User: My target is a barstar family protein. Where is my nanobody expected to sit on it?

Target sequence: MWAPYDSQGRAAWLDLTTRAWRVPTPRPDRSGGEYHLDGRFVTDVPGLHCAIAEALLGPGRYFGREWNAFKDCLCGGFGVAPPFTLTWHDSEVAHRALADVVEDPEGQLSYFEEIVQLLERRGVTVVLR

Starting nanobody: QVQLQESGGGSVQAGGSLTLSCAASGYTYRLLAMGWFRQAPGKENEGVAAIRTLSGTTTYADSVKGRFTISRDNAKDTVYLRMNSLKPEDTAIYYCASTQVSTWNEETVDYWGQGTQVTVSS

Predicted starting complex, target first:
């Protein structure tokens, strides 16, 4: 659904999912699950967040539209919380496409690497394929 | 897709020191942890030390804490195991290992080196 859009179209997709789903659900989070991320189309930051939400919750769902919102979602209230396992397929796509995108301009890591490190710190088992 | 090459093994008297190195090549960007296992004659494989490639966080077997130090170079493709205060019970074949999974245990290791012998004489 979001994958064929350019970055602006993917950002619009994230806006729609934010408006529909951003408010924390009263239902308990799932934990301990195993999820698979299709990395073939993770070519920019909006695409990365679309792919994560789809992997964890399914199409059209929300798990943060940018770095800070994603960090907050990992604390719980949005349907899934650590610990869980995330297998990131075709991870080279994001590794290469986001190589020069940074969240911390003083850090050594790309945006992709920052996302993986954050997942690890929050108790997610990451598998890069 | 990833190849691991160990070096630095050898023989040393008890109380001595050795440094092992492990150079990784290939699709190294997928590696989330690197480290060392060892196997002494007649014993099961034992995890020795590991380092997480993104955070630099290190872990050690209780038997080597305070004596062994794992580190990684700035290029992020080579890890070192500095072994101080060596004991005869450290005698083993040491295997470099790496994984594309963020957990560290023998079952999740994706790539193994060929092994390098460390022998500690009393």
């Amino acid at each position: 659904m979001w994958a064929p859009y350019d970055s602006q179209g993917r950002a619009a997709w994230l806006d729609l999912t934010t408006r529909a789903w951003r408010v924390p659900t009263p239902r308990p989070d799932r934990s301990g699950g195993e999820y698979h991320l299709d990395g073939r189309f993770v070519t920019d930051v909006p695409g990365l967040h679309c792919a994560i939400a789809e992997a964890l919750l399914g199409p059209g769902r929300y798990f943060g539209r940018e770095w800070n919102a994603f960090k907050d979602c990992l604390c719980g209230g949005f349907g899934v919380a650590p610990p869980f396992t995330l297998t990131w397929h075709d991870s080279e796509v994001a590794h290469r496409a986001l190589a020069d995108v940074v969240e911390d301009p003083e850090g050594q890591l790309s945006y992709f690497e920052e996302i993986v490190q954050l997942l690890e710190r929050r108790g997610v088992t990451v598998v890069l394929r | 897709q990833v190849q691991l090459q160990e070096s630095g093994g050898g023989s040393v008297q008890a109380g001595g020191s050795l440094t092992l190195s492990c150079a990784a090549s290939g699709y190294t960007y997928r590696l989330l942890a690197m480290g060392w296992f060892r196997q002494a004659p007649g014993k099961e494989n034992e995890g020795v030390a590991a380092i997480r490639t993104l955070s630099g966080t290190t872990t050690y077997a209780d038997s080597v804490k305070g004596r062994f130090t794992i580190s990684r170079d700035n290029a992020k493709d080579t890890v070192y195991l500095r072994m101080n205060s060596l004991k005869p019970e450290d005698t083993a074949i040491y295997y470099c290992a790496s994984t594309q999974v963020s957990t560290w245990n023998e079952e999740t290791v994706d790539y193994w080196g060929q092994g390098t012998q460390v022998t500690v004489s009393s």

Expert: On a patch formed by helices and the target's last strand, Thr125 to Arg129. The nanobody's CDR3 pairs with that strand, while CDR1 and CDR2 reach the helices. Numbering is sequential along each chain, not an antibody scheme. All structures, and all verdicts on binding, are computed rather than measured.

User: Which way does binding move with the nanobody replacements Y29S and Q100L?

Expert: Sharply downward, by prediction. In CDR1, Tyr29 lies against target Glu92 and His95, hydrogen-bonding to the former; in CDR3, Gln100 bonds to the backbone of target Leu128. The variant has no reliable pose. Losing either the ring or the amide could be responsible.

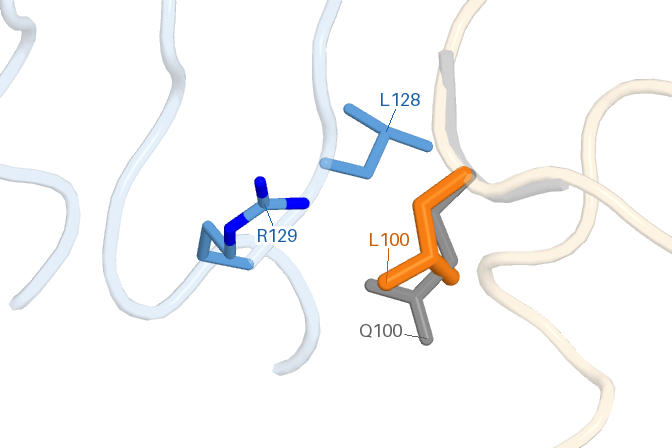
Q100L near target Leu128 and Arg129, with the old side chain gray, the new one orange and target residues blue. In every panel, a dashed line is a polar contact in that particular model; a bond that most other predictions lack is treated as absent in the text.

User: Should I expect S102Y to leave binding intact?

Expert: No, expect it to get much worse. Ser102 in CDR3 nestles against target Glu120 and Val126, hydrogen-bonding to the Val126 backbone. The tyrosine variant cannot be placed confidently, perhaps because a ring is too large so near the strand. The starting design stays.

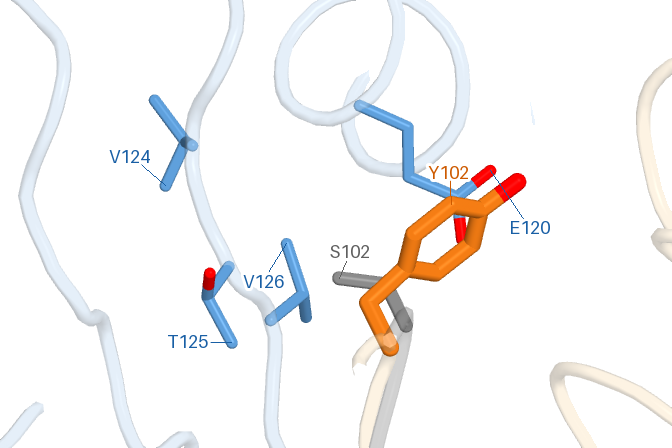
S102Y overlaid on the earlier pose, beside target Glu120 and Val126.

User: With Y29W and D110E, would the nanobody hold on more firmly?

Expert: Yes, more firmly in the model, making this the best design so far. Trp29 gives up tyrosine's hydrogen bond but covers target Ser91 as well as Glu92 and His95. Neither Asp110 nor Glu110 in CDR3 has a steady contact here. Elsewhere, binder Arg52 gains a salt bridge to target Glu120, and binder Leu54 a backbone hydrogen bond to target Gln117. The broader ring may help, but this round cannot separate the replacements.

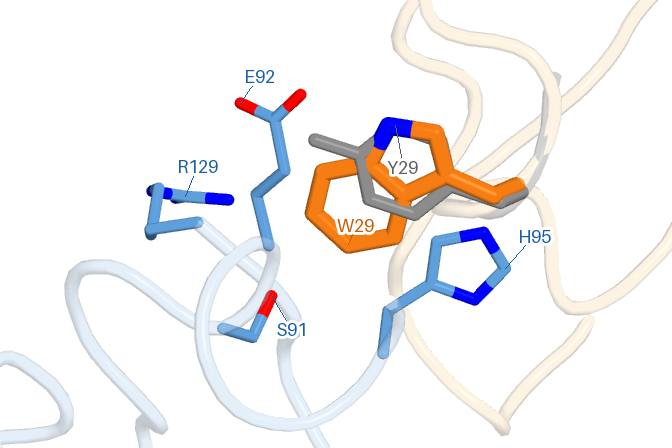
Y29W beside target Ser91, Glu92 and His95.

User: Would I regret ordering L32I with L54I?

Expert: Probably; predicted binding gets far worse. Leu32 in CDR1 meets a hydrophobic patch of target Val116, Val126 and Leu128, while Leu54 in CDR2 rests on the target helix at Glu113, Val116 and Gln117. No dependable pose emerges. Isoleucine branches closer to the backbone, which might spoil either fit.

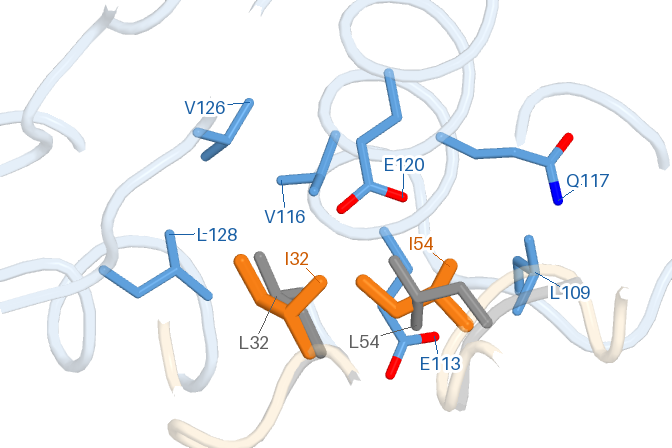
L32I and L54I among target Glu113, Val116, Gln117, Val126 and Leu128.

User: In which direction does R30L take binding?

Expert: Upward, by prediction, so it is kept. Arg30 in CDR1 touches target Leu128; leucine reaches Arg129 too. Binder Ser55 now meets target Gln117, and binder Ser102 adds a hydrogen bond to target Glu120 and contact with Thr125. Removing a positive charge near target Arg129 plausibly helps.

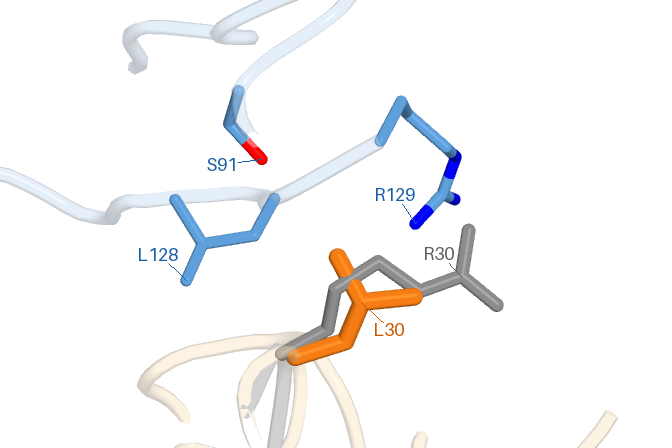
R30L beside target Leu128 and Arg129.

User: Does L32M preserve binding or change it?

Expert: It changes predicted binding, much for the worse. Leu32 contacts target Val126 and Leu128; methionine keeps Leu128 but trades Val126 for Val116 and Glu120. The contacts just gained by binder Ser55 and Ser102 disappear. Leucine's shape seems to suit the strand better, and it stays.

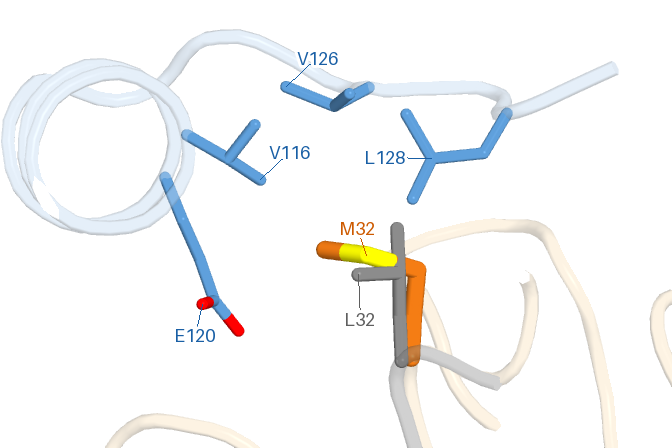
L32M among target Val116, Glu120, Val126 and Leu128.

User: Would L54D give a firmer hold?

Expert: No, the computed hold is far weaker. Leu54 lies across target Glu113, Val116 and Gln117, and the aspartate variant finds no convincing pose. A carboxylate would probably cover valine poorly and be repelled by the glutamate.

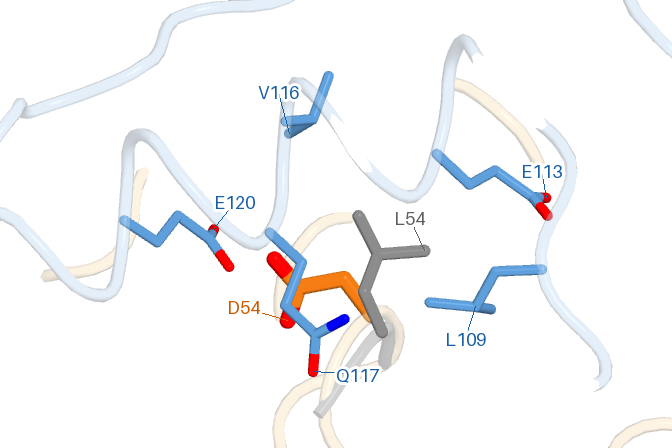
L54D overlaid on the earlier pose, near target Glu113, Val116 and Gln117.

User: Is L54N with S102W an order I'd regret?

Expert: Probably; modelled binding falls steeply, leaving no trustworthy pose. Asparagine puts a polar group where leucine covers target Val116, and tryptophan brings bulk where serine hydrogen-bonds to target Glu120 and Val126. Either could account for the drop.

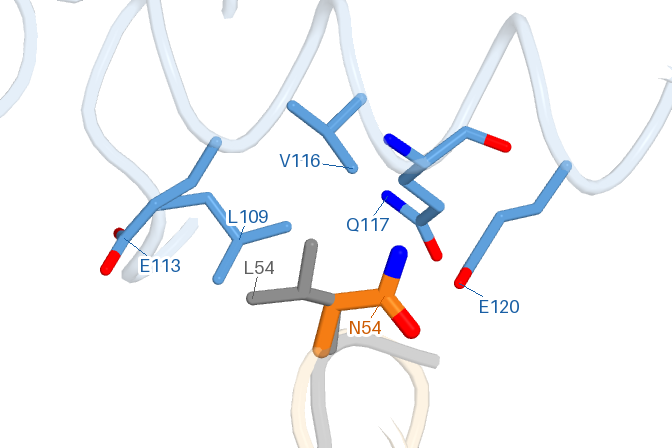
L54N overlaid on the earlier pose, near target Glu113, Val116 and Gln117.

User: Does binding go up or down with L30Y?

Expert: Down, the prediction says. Leu30 touches target Leu128 and Arg129, whereas tyrosine retains only Leu128, and binder Ser55 loses target Gln117. A rigid ring may fit this spot less well. Leucine remains in the best design so far.

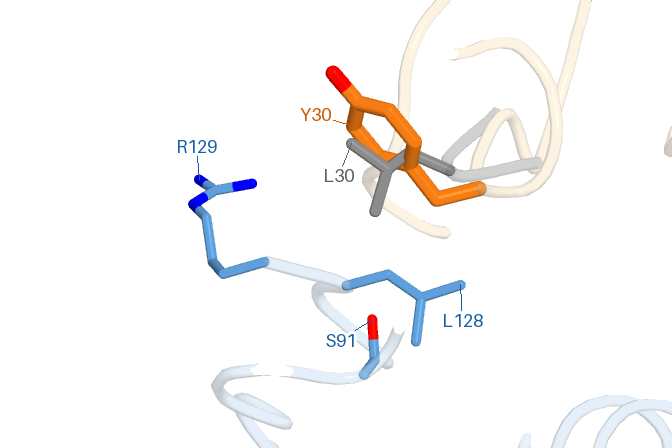
L30Y beside target Ser91, Leu128 and Arg129.

User: Should I expect any change from Y27K?

Expert: Yes, a predicted change for the better, and it carries forward. Tyr27 in CDR1 has no lasting target contact, and lysine only grazes target Glu92. Attraction between opposite charges is possible, but so faint a contact hardly explains the gain.

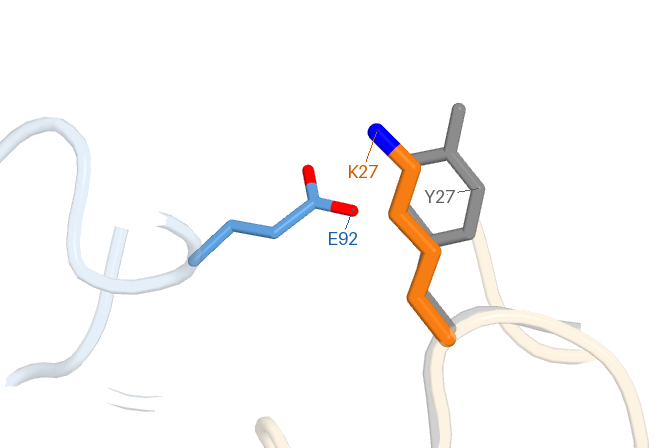
Y27K near target Glu92.

User: Would L30F together with L54I tighten the grip?

Expert: No, the modelled grip loosens, so neither is kept. Phe30 touches target Leu128, as leucine does. Ile54 keeps leucine's helix neighbours and adds target Leu109, but loses the backbone hydrogen bond to Gln117. Binder Trp29 picks up target Ser91, while a salt bridge that binder Glu110 by now makes with target Arg129 disappears. The polar losses may outweigh the extra packing, though neither replacement can be singled out.

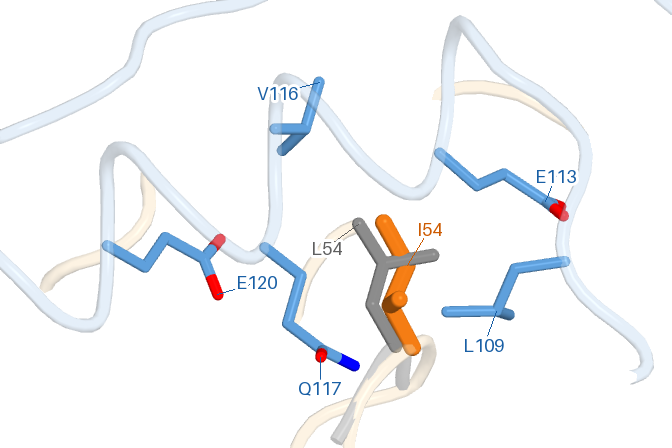
L54I among target Leu109, Glu113, Val116 and Gln117.

User: Would I be sorry to order L30M plus T103M?

Expert: No, predicted binding improves, and both join the best design so far. Leu30 at this stage contacts only target Leu128; flexible methionine reaches Arg129 as well. In CDR3, residue 103 just brushes target Thr125 before and after. Which replacement matters is unresolved.

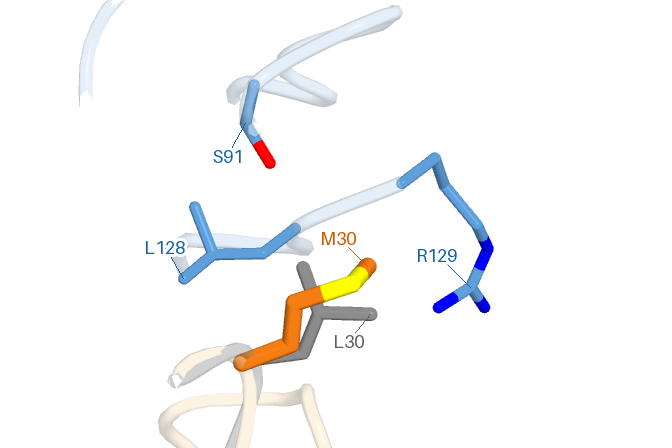
L30M beside target Leu128 and Arg129.

User: What direction does binding take with M30A?

Expert: Upward in the model, so alanine is adopted. It gives up methionine's packing against target Leu128 and Arg129 and merely skims Leu128, but neighbouring binder Trp29 gains target Phe112. A small side chain may let the tryptophan settle more fully, so less contact at one position can benefit the loop.

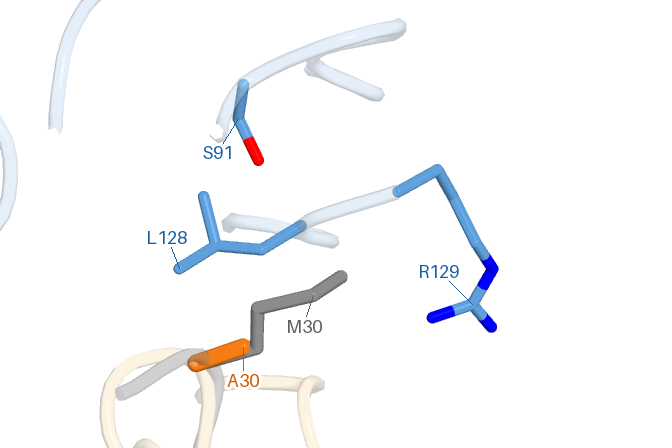
M30A near target Ser91, Leu128 and Arg129.

User: Does V101I leave binding as it is, or alter it?

Expert: It leaves predicted binding about the same. Both side chains at this CDR3 position rest on target Val127, and the extra carbon finds no new partner. Valine is retained.

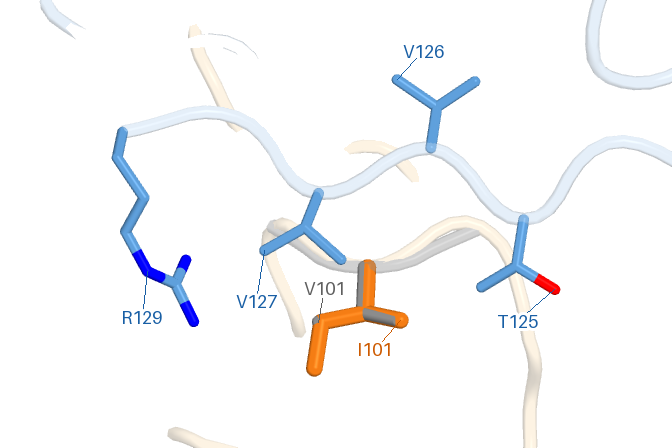
V101I beside target Thr125, Val127 and Arg129.

User: With V101Q and E110S, would the hold be firmer?

Expert: No, it is predicted to be less firm. Gln101 still meets target Val127, but Ser110 cannot keep glutamate's salt bridge to target Arg129. Binder Gln100 and Ser102 lose packing against target Leu128 and Val126 respectively, although Ser102 gains target Thr125 and a hydrogen bond to Glu120. The missing charge, the more polar residue 101, or both may be at fault.

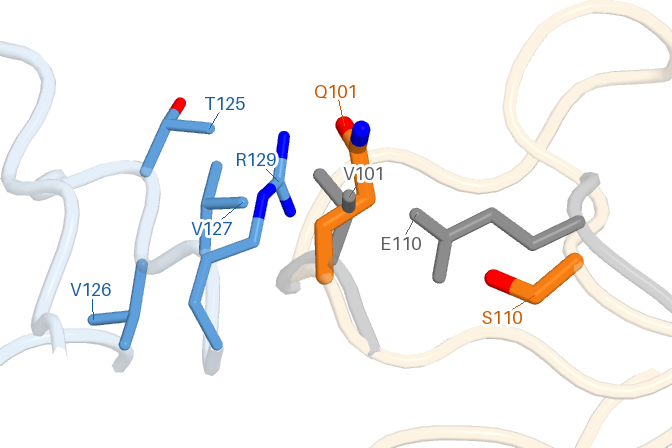
V101Q and E110S along target Thr125 to Arg129.

User: Binding-wise, would I regret W29Y with A30R?

Expert: Probably; computed binding gets far worse. Both restore starting residues. Tyr29 keeps target Glu92 and His95 but loses Ser91 and Phe112. Arg30 presses on target Leu128 and Arg129, and binder Glu110 loses its salt bridge, though binder Leu54 gains target Leu109. A smaller ring and a positive charge beside target Arg129 could both contribute.

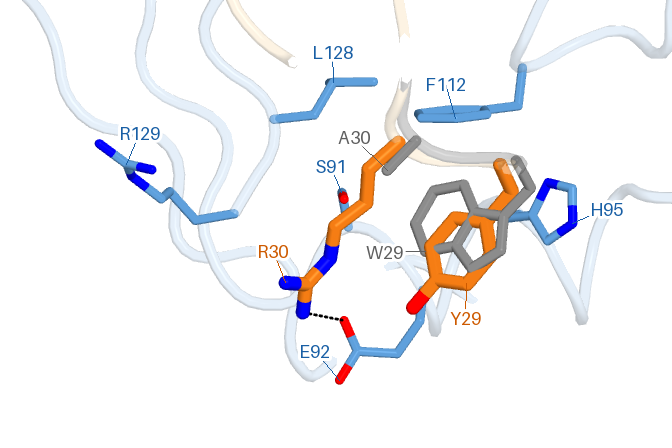
W29Y and A30R among target Glu92, His95, Phe112, Leu128 and Arg129.

User: Which way does S102D shift binding?

Expert: Steeply downward, by prediction. Ser102 sits against target Glu120 and hydrogen-bonds to the backbone of target Val124 and Val126. The variant yields no reliable placement. Aspartate lacks serine's hydroxyl donor and would likely be repelled by that glutamate.

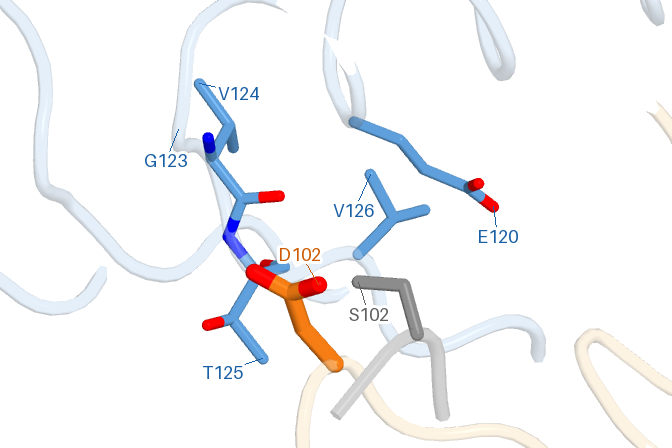
S102D overlaid on the earlier pose, near target Glu120, Val124 and Val126.

User: Should binding stay intact with L32I and V101N?

Expert: No, expect a large change for the worse. Ile32 keeps target Val126 and Leu128 but loses leucine's contact with Val116. Asn101 still touches target Val127, though its amide is presumably a poorer partner than valine. Their separate effects are unknown.

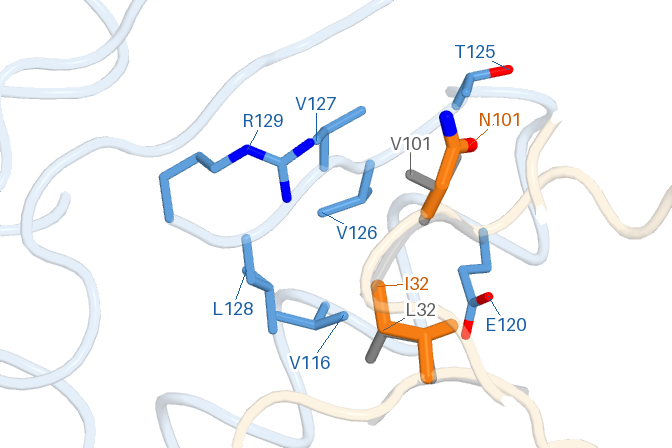
L32I and V101N near target Val116, Val126, Val127 and Leu128.

User: Which design comes out best overall?

Expert: The one carrying Y27K, Y29W, R30A, T103M and D110E. It is predicted to bind far better than the start, with a confidently modelled interface.

Its sequence: QVQLQESGGGSVQAGGSLTLSCAASGKTWALLAMGWFRQAPGKENEGVAAIRTLSGTTTYADSVKGRFTISRDNAKDTVYLRMNSLKPEDTAIYYCASTQVSMWNEETVEYWGQGTQVTVSS

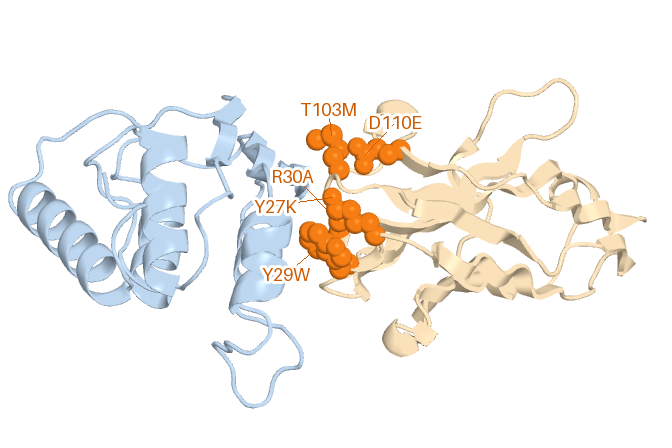
The final complex, with the target pale blue, the nanobody pale orange and side chains that differ from the start as orange spheres.

User: What does this target want from a binder?

Expert: The predictions favor a CDR3 that pairs with the target strand, through backbone hydrogen bonds from binder Gln100 to target Leu128 and from binder Ser102 to target Val126. Position 102 suits small, hydroxyl-bearing serine, and 101 takes valine or isoleucine against target Val127. Binder Glu110 offers a negative charge to target Arg129, and Met103 rests on target Thr125, though neither is tested alone.

They also favor leucine at binder 32, over the hydrophobic patch, and at 54, against the helix. In CDR1, they prefer a broad tryptophan at 29 spanning target Ser91, Glu92, His95 and Phe112, with small alanine at 30 and lysine at 27.

They argue against aromatic or acidic residues at binder 102, aspartate at 54, and arginine or aromatic rings at 30. Even conservative swaps of the two leucines deserve caution: methionine at 32 lowers predicted binding, as does every tested combination with isoleucine at either position.